# Mutations in a minibinder against ribosomal RNA small subunit methyltransferase D

The starting design was a 71-residue minibinder with three helices and no reliably predicted way of sitting on its target, bacterial ribosomal RNA small subunit methyltransferase D. All structures and binding effects here are model predictions, and experiments might show otherwise.

Target sequence: MSSVRIISGTLGGRRIKTIKNKNLKPTPEKLREQLFSWIRPELSGARCLDLFAGSGALGFEALSNGASEVVMVEQNPDIYRNLKENRELLGAESAINLLRQSAEDFIRRTNEKKFDFIFFDPPYIKDYVKQLIPKLLTKLAEDNVKIYIETDSHETIQINSEICLINSSSSGKAKGYLYEFIKN

Starting design: HNPSDEEKEEIKVQGFVEGIMEGIKKGASPPSFNTLKEEYPDELTDNEARKIASRVEDEVDEETDKEEAAQ

Co-folded model of the target and the binder:
């Protein structure tokens, strides 16, 4: 059994249980630390979406650093159950809404309010960015939304002229990109 | 016999759960606690919203488990 450490914030030092799954690669701690150093000043009161939640490392860290609500979307039943167990362990039921759905179905069906931060860390499928980001921006993004995209590809992601790269970092093969959507 | 405050709360909570589940059958997403508080600020206490969100989640999970087992 493995675990991931919550790095900082109100839950800092707590650990969440992870499960083995060939399609699940938790964000490396170094990348997660870097991301939250970039966004922590703006997280207080924010609504966050963890669209490919996995272990929940990103979503739980966001809650720990002041997010008022995190919606976590996870399709895999075993991973979803693990998320529920960790949410209960951390006493986070009122702030973390867990949805057992594919990311595609969530975007199509949801009536959720728009989000300030979106974590976009899909497993293995490099075309998810092209397929989903335009729909996500249209339906679920607040003005000036920040979107974190994690990939192991070397290709630069071009979505449209309204998304500006703010920061990026890497740890091993994992690359993290923080974008801001600037509505005209 | 007048229902207790707890009995009134339960009737109210269950009524909301049933209405929400009906909407989910038609394609709505399950609401979060925060969504319920914002949509019904004068109608639901924090405790009531928490119970509603939890029961809806449990019912949706049960339905999904049934669907997967039937495959």
């Amino acid at each position: 059994m493995s675990s991931v450490r919550i790095i900082s914030g109100t839950l800092g030092g707590r650990r969440i249980k992870t499960i083995k799954n060939k399609n699940l690669k938790p964000t490396p701690e170094k990348l997660r630390e870097q991301l939250f150093s970039w966004i922590r000043p703006e997280l207080s009161g924010a609504r966050c979406l963890d669209l490919f939640a996995g272990s929940g490392a990103l979503g739980f860290e966001a809650l720990s650093n002041g997010a008022s609500e995190v919606v976590m979307v996870e399709q895999n039943p075993d991973i979803y159950r693990n998320l529920k167990e960790n949410r209960e362990l951390l006493g986070a039921e009122s702030a973390i809404n867990l949805l057992r759905q594919s990311a595609e179905d969530f975007i199509r069906r949801t009536n959720e309010k728009k989000f300030d931060f979106i974590f976009f860390d899909p497993p293995y499928i490099k075309d998810y960015v092209k397929q989903l980001i335009p729909k996500l921006l249209t339906k679920l993004a607040e003005d000036n939304v920040k979107i974190y995209i994690e990939t192991d590809s070397h290709e630069t992601i071009q979505i449209n002229s309204e998304i500006c790269l703010i920061n990026s970092s890497s740890s091993g093969k994992a690359k993290g990109y923080l974008y801001e959507f600037i509505k005209n | 016999h007048n229902p207790s405050d707890e009995e009134k709360e339960e009737i109210k909570v269950q009524g909301f759960v049933e209405g929400i589940m009906e909407g989910i059958k038609k394609g709505a997403s399950p609401p979060s606690f925060n969504t319920l508080k914002e949509e019904y600020p004068d109608e639901l206490t924090d405790n009531e919203a928490r119970k509603i969100a939890s029961r809806v989640e449990d019912e949706v999970d049960e339905e999904t488990d049934k669907e997967e087992a039937a495959q």

Each variant carried binder mutations and was compared with the working design, the best up to that point.

## Variant 1: P30A, N34T, E68H

P30A, N34T and E68H together were disfavored by the calculation. They altered the loop after helix 1, helix 2 and helix 3, respectively. Neither design had a dependable placement, so contacts could not explain the result.

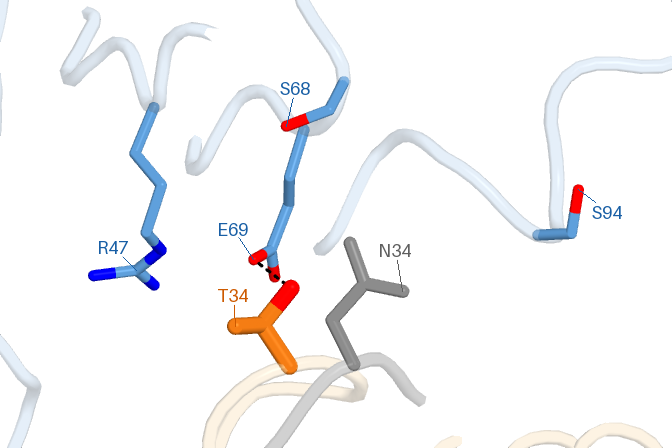
N34T near target Arg47, Glu69 and Ser94, with the old side chain gray, the new one orange and target residues blue. Here and below, any dashes link polar atoms that lie close in one sampled model; the text counts only contacts that most of the models share.

## Variant 2: N34H

N34H made no appreciable difference to the calculation and was not kept. The new histidine in helix 2 lay against target Arg47. An imidazole ring can stack on arginine, but that contact apparently offered little here.

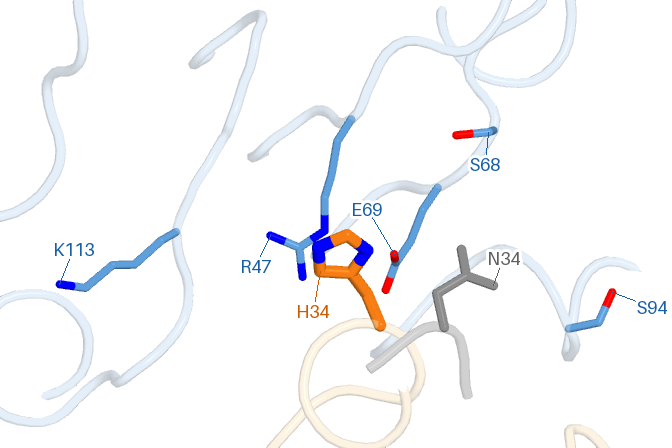
N34H with target Arg47, Glu69 and Lys113.

## Variant 3: S29P, F33W, E57A

The calculation disfavored S29P, F33W and E57A. They restricted the loop backbone, enlarged a helix 2 aromatic ring and removed a helix 3 charge. The binder's position stayed uncertain, leaving the cause open.

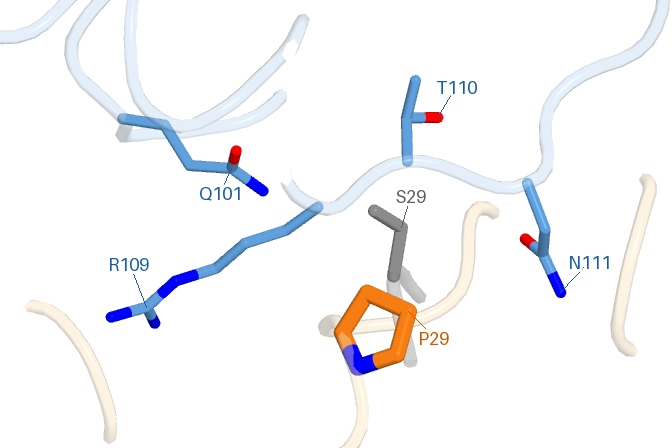
S29P with target Gln101, Arg109 and Thr110.

## Variant 4: S32N, T35I, D61E

S32N, T35I and D61E were disfavored as a group. The loop gained an amide, helix 2 lost a hydroxyl and a helix 3 acid grew longer, but no trustworthy interface emerged to interpret.

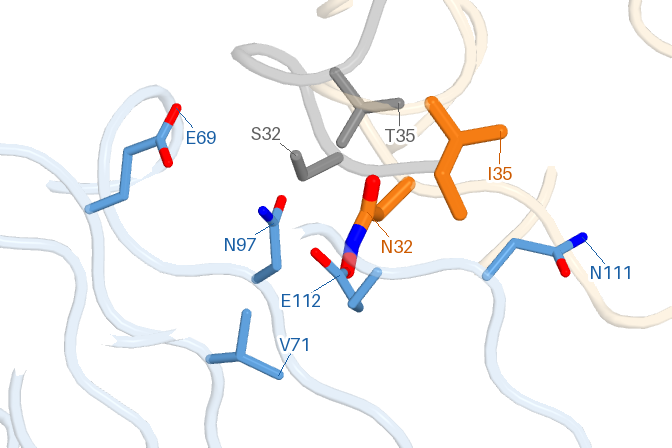
S32N and T35I with target Val71, Asn97 and Glu112.

## Variant 5: N34L, R50N, E57A

Combining N34L, R50N and E57A was disfavored by the calculation. Helix 2 became more hydrophobic and helix 3 lost two charged side chains, with the docking still unresolved.

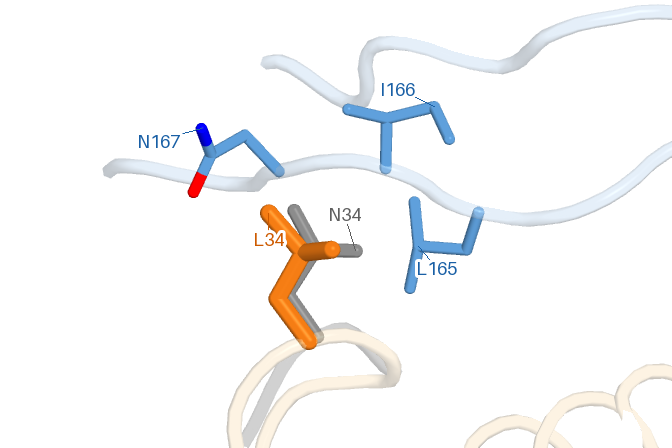
N34L with target Leu165, Ile166 and Asn167, the old binder superimposed on the new pose.

## Variant 6: E38Q, D61L

The pair E38Q and D61L was disfavored. Each removed a negative charge, from helices 2 and 3 respectively, although without a settled placement no lost partner could be identified.

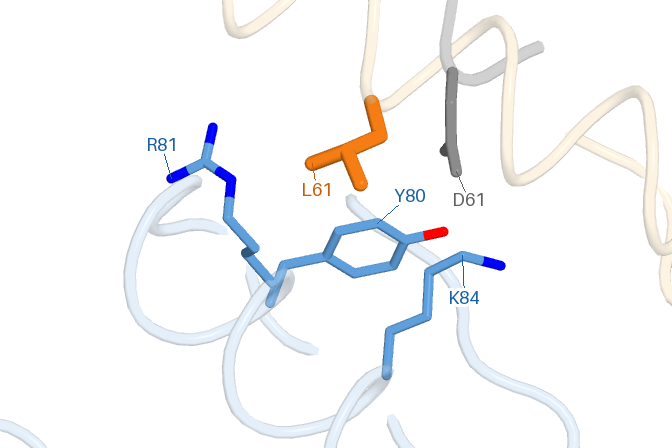
D61L with target Tyr80, Arg81 and Lys84.

## Variant 7: E38R, T64V

With E38R and T64V, the calculation again disfavored the variant. One reversed a helix 2 charge, and the other exchanged a helix 3 hydroxyl for a methyl. No reliable contacts showed which mattered.

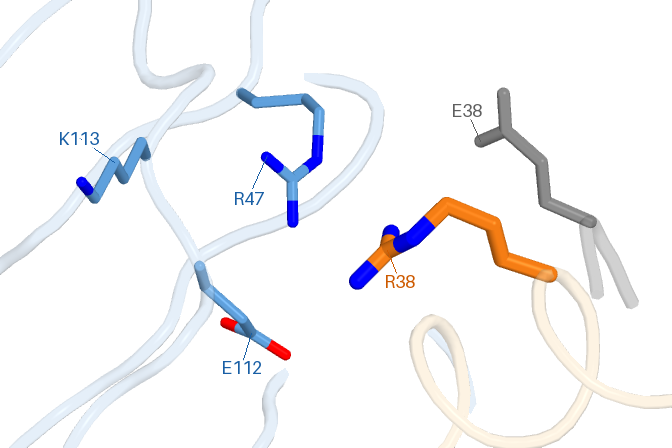
E38R with target Arg47, Glu112 and Lys113.

## Variant 8: N34D, E38N

N34D with E38N was disfavored, so the starting sequence remained the working design. Moving a negative charge one turn along helix 2 left the binding mode undefined.

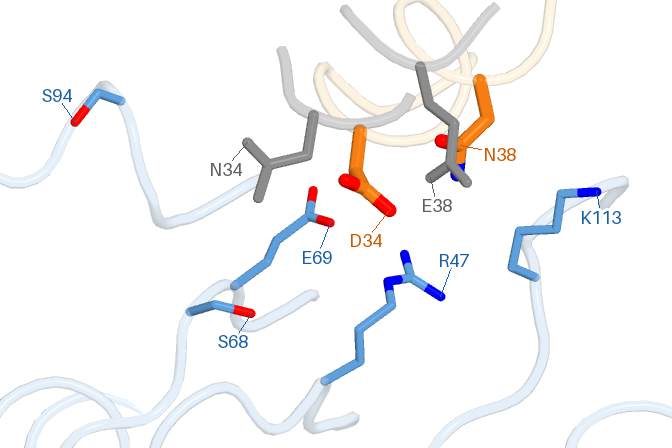
N34D and E38N with target Arg47, Glu69 and Lys113.

## Variant 9: P30I

P30I was favored by the calculation and entered the working design. The binder now had a defined placement, with its loop residue Ile30 resting against target Leu99 and Gln101.

As the only mutation, P30I accounted for the gain. The branched hydrocarbon of isoleucine plausibly suited the leucine on the target's strand, and removing proline may also have let the loop adjust.

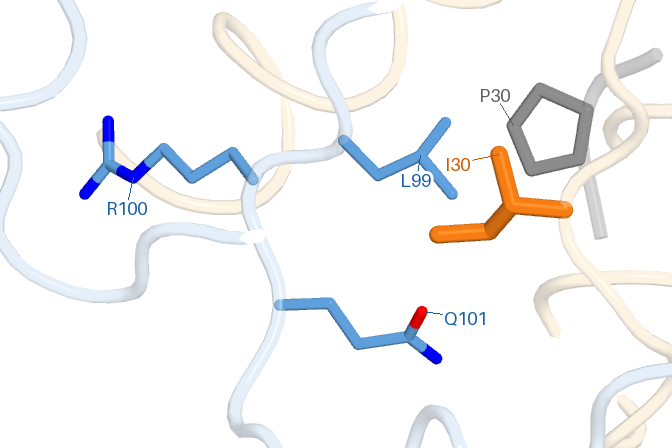
P30I with target Leu99, Arg100 and Gln101.

## Variant 10: N34H, S54L

The calculation strongly favored N34H with S54L, and both were carried forward. In helix 2, His34 lay against target Arg47, as Asn34 had. In helix 3, Ser54 had lacked a steady partner, whereas Leu54 reached target Glu93, perhaps meeting the nonpolar part of its side chain.

Elsewhere, binder Glu57 gained packing and a hydrogen bond with target Asn97. Binder Ser29 shifted from target Thr110 to Arg109, and binder Thr35 lost touch with target Glu112.

N34H alone had been neutral, which might point to Leu54, a better helix former than serine. That test preceded P30I, however, so neither mutation could be credited separately.

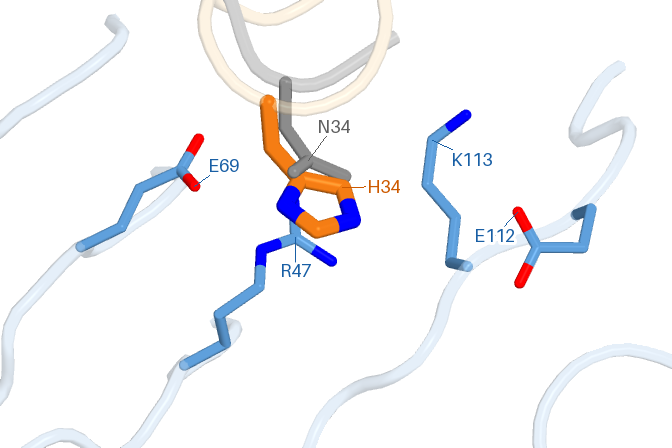
N34H with target Arg47, Glu69 and Glu112.

## Variant 11: F33L, L54E, D65F

F33L, L54E and D65F were strongly disfavored, and the binder no longer docked reliably. Previously, the backbone of Phe33 in helix 2 had hydrogen-bonded to target Asn97. In helix 3, Leu54 had touched target Glu93, and Asp65 had formed salt bridges with target Arg81 and Arg100.

Phenylalanine could not replace those charge pairs, and binder Glu54 may have repelled target Glu93. Leucine retains the backbone groups of phenylalanine, so any cost of F33L was probably indirect.

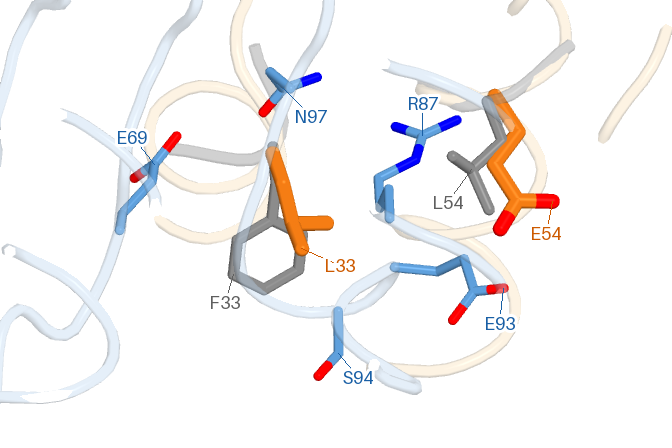
F33L and L54E with target Arg87, Glu93 and Asn97.

## Variant 12: I24W, E57P

The calculation heavily disfavored I24W with E57P, and the placement became uncertain. Ile24 in helix 1 had made a backbone hydrogen bond to target Arg109. Glu57 in helix 3 had formed a salt bridge with target Arg87 and nestled against target Asn97 and Leu98, hydrogen-bonding to the former and to the backbone of the latter.

Proline lacks the carboxylate for those bonds and tends to break helices, a likely explanation, although the bulky tryptophan could also have contributed.

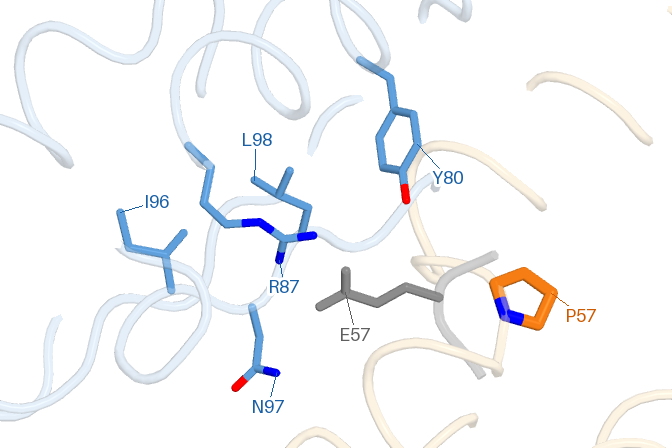
E57P with target Arg87, Asn97 and Leu98, the variant superimposed on the earlier design's pose.

## Variant 13: S29L, S32T, T64V

S29L, S32T and T64V were favored by the calculation, and all three joined the working design. In the loop, Ser32 had only grazed target Arg47, Glu69, Val71 and Asn97. Its replacement, threonine, hydrogen-bonded to target Arg47 and fitted against Val71 and Asn97. Keeping a hydroxyl while adding a methyl seemed to suit this partly polar, partly nonpolar patch.

Leu29 in the loop kept the contact with target Arg109, and Val64 in helix 3 kept that with target Arg100, each offering more hydrocarbon to an arginine's long side chain. Binder position 32 showed the clearest change in contacts, but its contribution was not isolated.

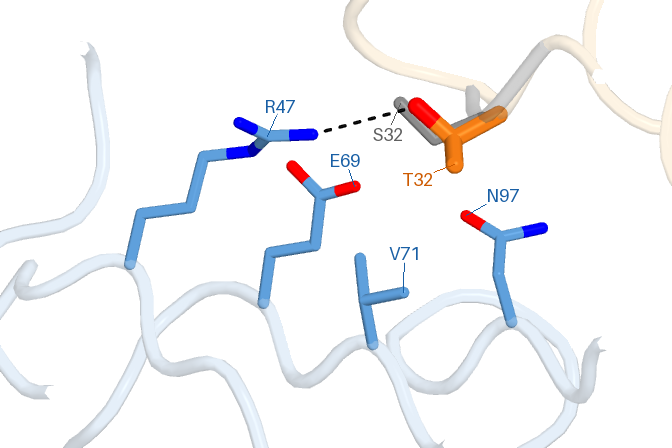
S32T with target Arg47, Glu69, Val71 and Asn97.

## Variant 14: I30N, A53N, E57S

Together, I30N, A53N and E57S were strongly disfavored. Where the loop's Ile30 had rested on target Leu99 and Gln101, polar asparagine merely brushed Leu99. In helix 3, Ser57 only skimmed target Tyr80 and Leu98, giving up the glutamate's salt bridge and hydrogen bonds. Binder Asn53 did hydrogen-bond to target Asn97, which alanine had scarcely reached.

Backbone hydrogen bonding to target Arg109 moved from binder Ile24 and Ala28 to Gly27. Binder Thr32 gained packing and a hydrogen bond with target Glu112, while binder Asp61 lost its salt bridge to target Arg81. The new polar contacts apparently could not make up for the losses.

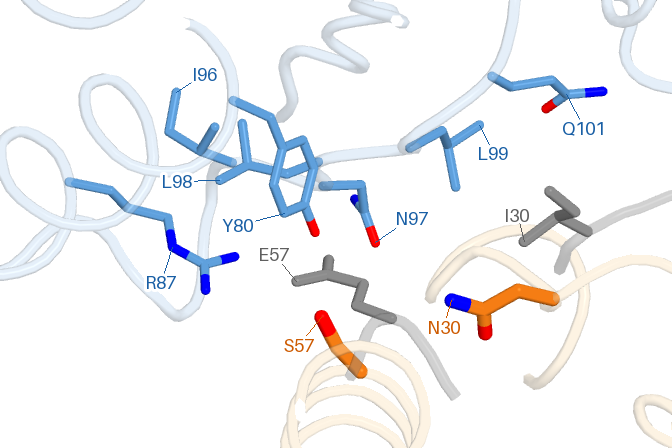
E57S and I30N with target Arg87, Asn97, Leu98 and Leu99.

## Variant 15: D5P, E38R

D5P with E38R was neither favored nor disfavored, and the working design stood. Position 5 in helix 1 had no lasting target contact either way. In helix 2, Glu38 had formed a salt bridge with target Lys114, whereas Arg38 lay against target Glu112 and paired with it instead. With both charges available on this target loop, one bridge may have substituted for the other.

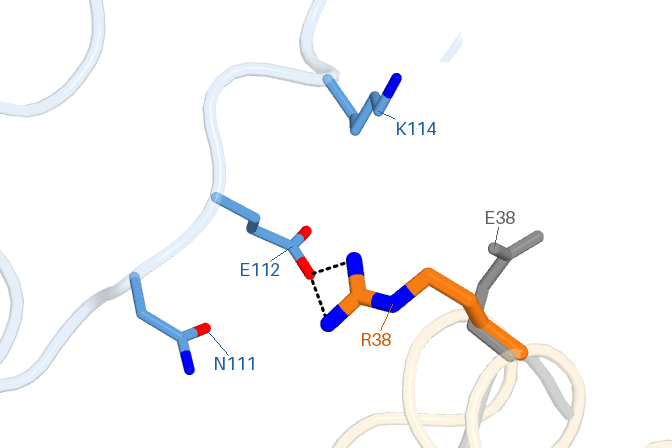
E38R with target Asn111, Glu112 and Lys114.

## Variant 16: F33L, D61P, V64A

F33L, D61P and V64A were disfavored by a wide margin, leaving no dependable docking. Binder Phe33 had bonded through its backbone to target Asn97. In helix 3, Asp61 had leaned on target Tyr80 and formed salt bridges with Arg81 and Arg100, while binder Val64 had also touched target Arg100.

Proline removed the charge and probably distorted the helix, and alanine offered less packing surface. F33L appeared in two strongly disfavored variants but never alone, so its share remained unknown.

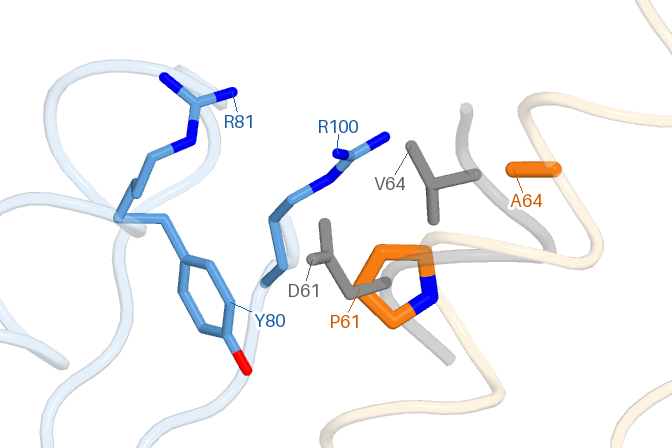
D61P and V64A with target Tyr80, Arg81 and Arg100.

## The final design

The best design overall was variant 13, carrying S29L, P30I, S32T, N34H, S54L and T64V. The calculation strongly favored it over the start and predicted its interface with confidence.

Final sequence: HNPSDEEKEEIKVQGFVEGIMEGIKKGALIPTFHTLKEEYPDELTDNEARKIALRVEDEVDEEVDKEEAAQ

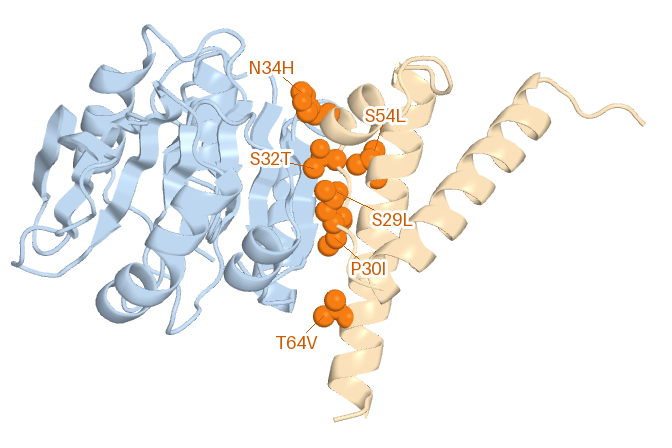
The final complex, with the target pale blue, the binder pale orange and side chains that differ from the start as orange spheres.

## What this target wants from a binder

The predictions favor a binder loop that fits against the target's strands, with a hydrophobic side chain at position 30 meeting target Leu99. Isoleucine there was the only gain traced to a single mutation. Leu29, Thr32 and Val64 were favored as a group, as were His34 and Leu54, although Leu54 was not among the final contacts. Binder positions 24 and 28 held target Arg109 through their backbones, and position 33 likewise held target Asn97, so local shape probably matters there.

The predictions also favor an acidic face on helix 3. Binder Glu57 engaged target Arg87, Asn97 and Leu98, and binder Asp58 paired with target Lys84. Binder Asp61 and Asp65 met target Arg81 and Arg100, with binder Glu68 also reaching the latter. Binder position 38, by contrast, appeared to accept either charge once the interface was established.

The changes to avoid, all inferred from combined mutations, are proline within helix 3, loss of the acids at binder positions 57, 61 and 65, a polar residue at 30, and an acid at 54 beside target Glu93.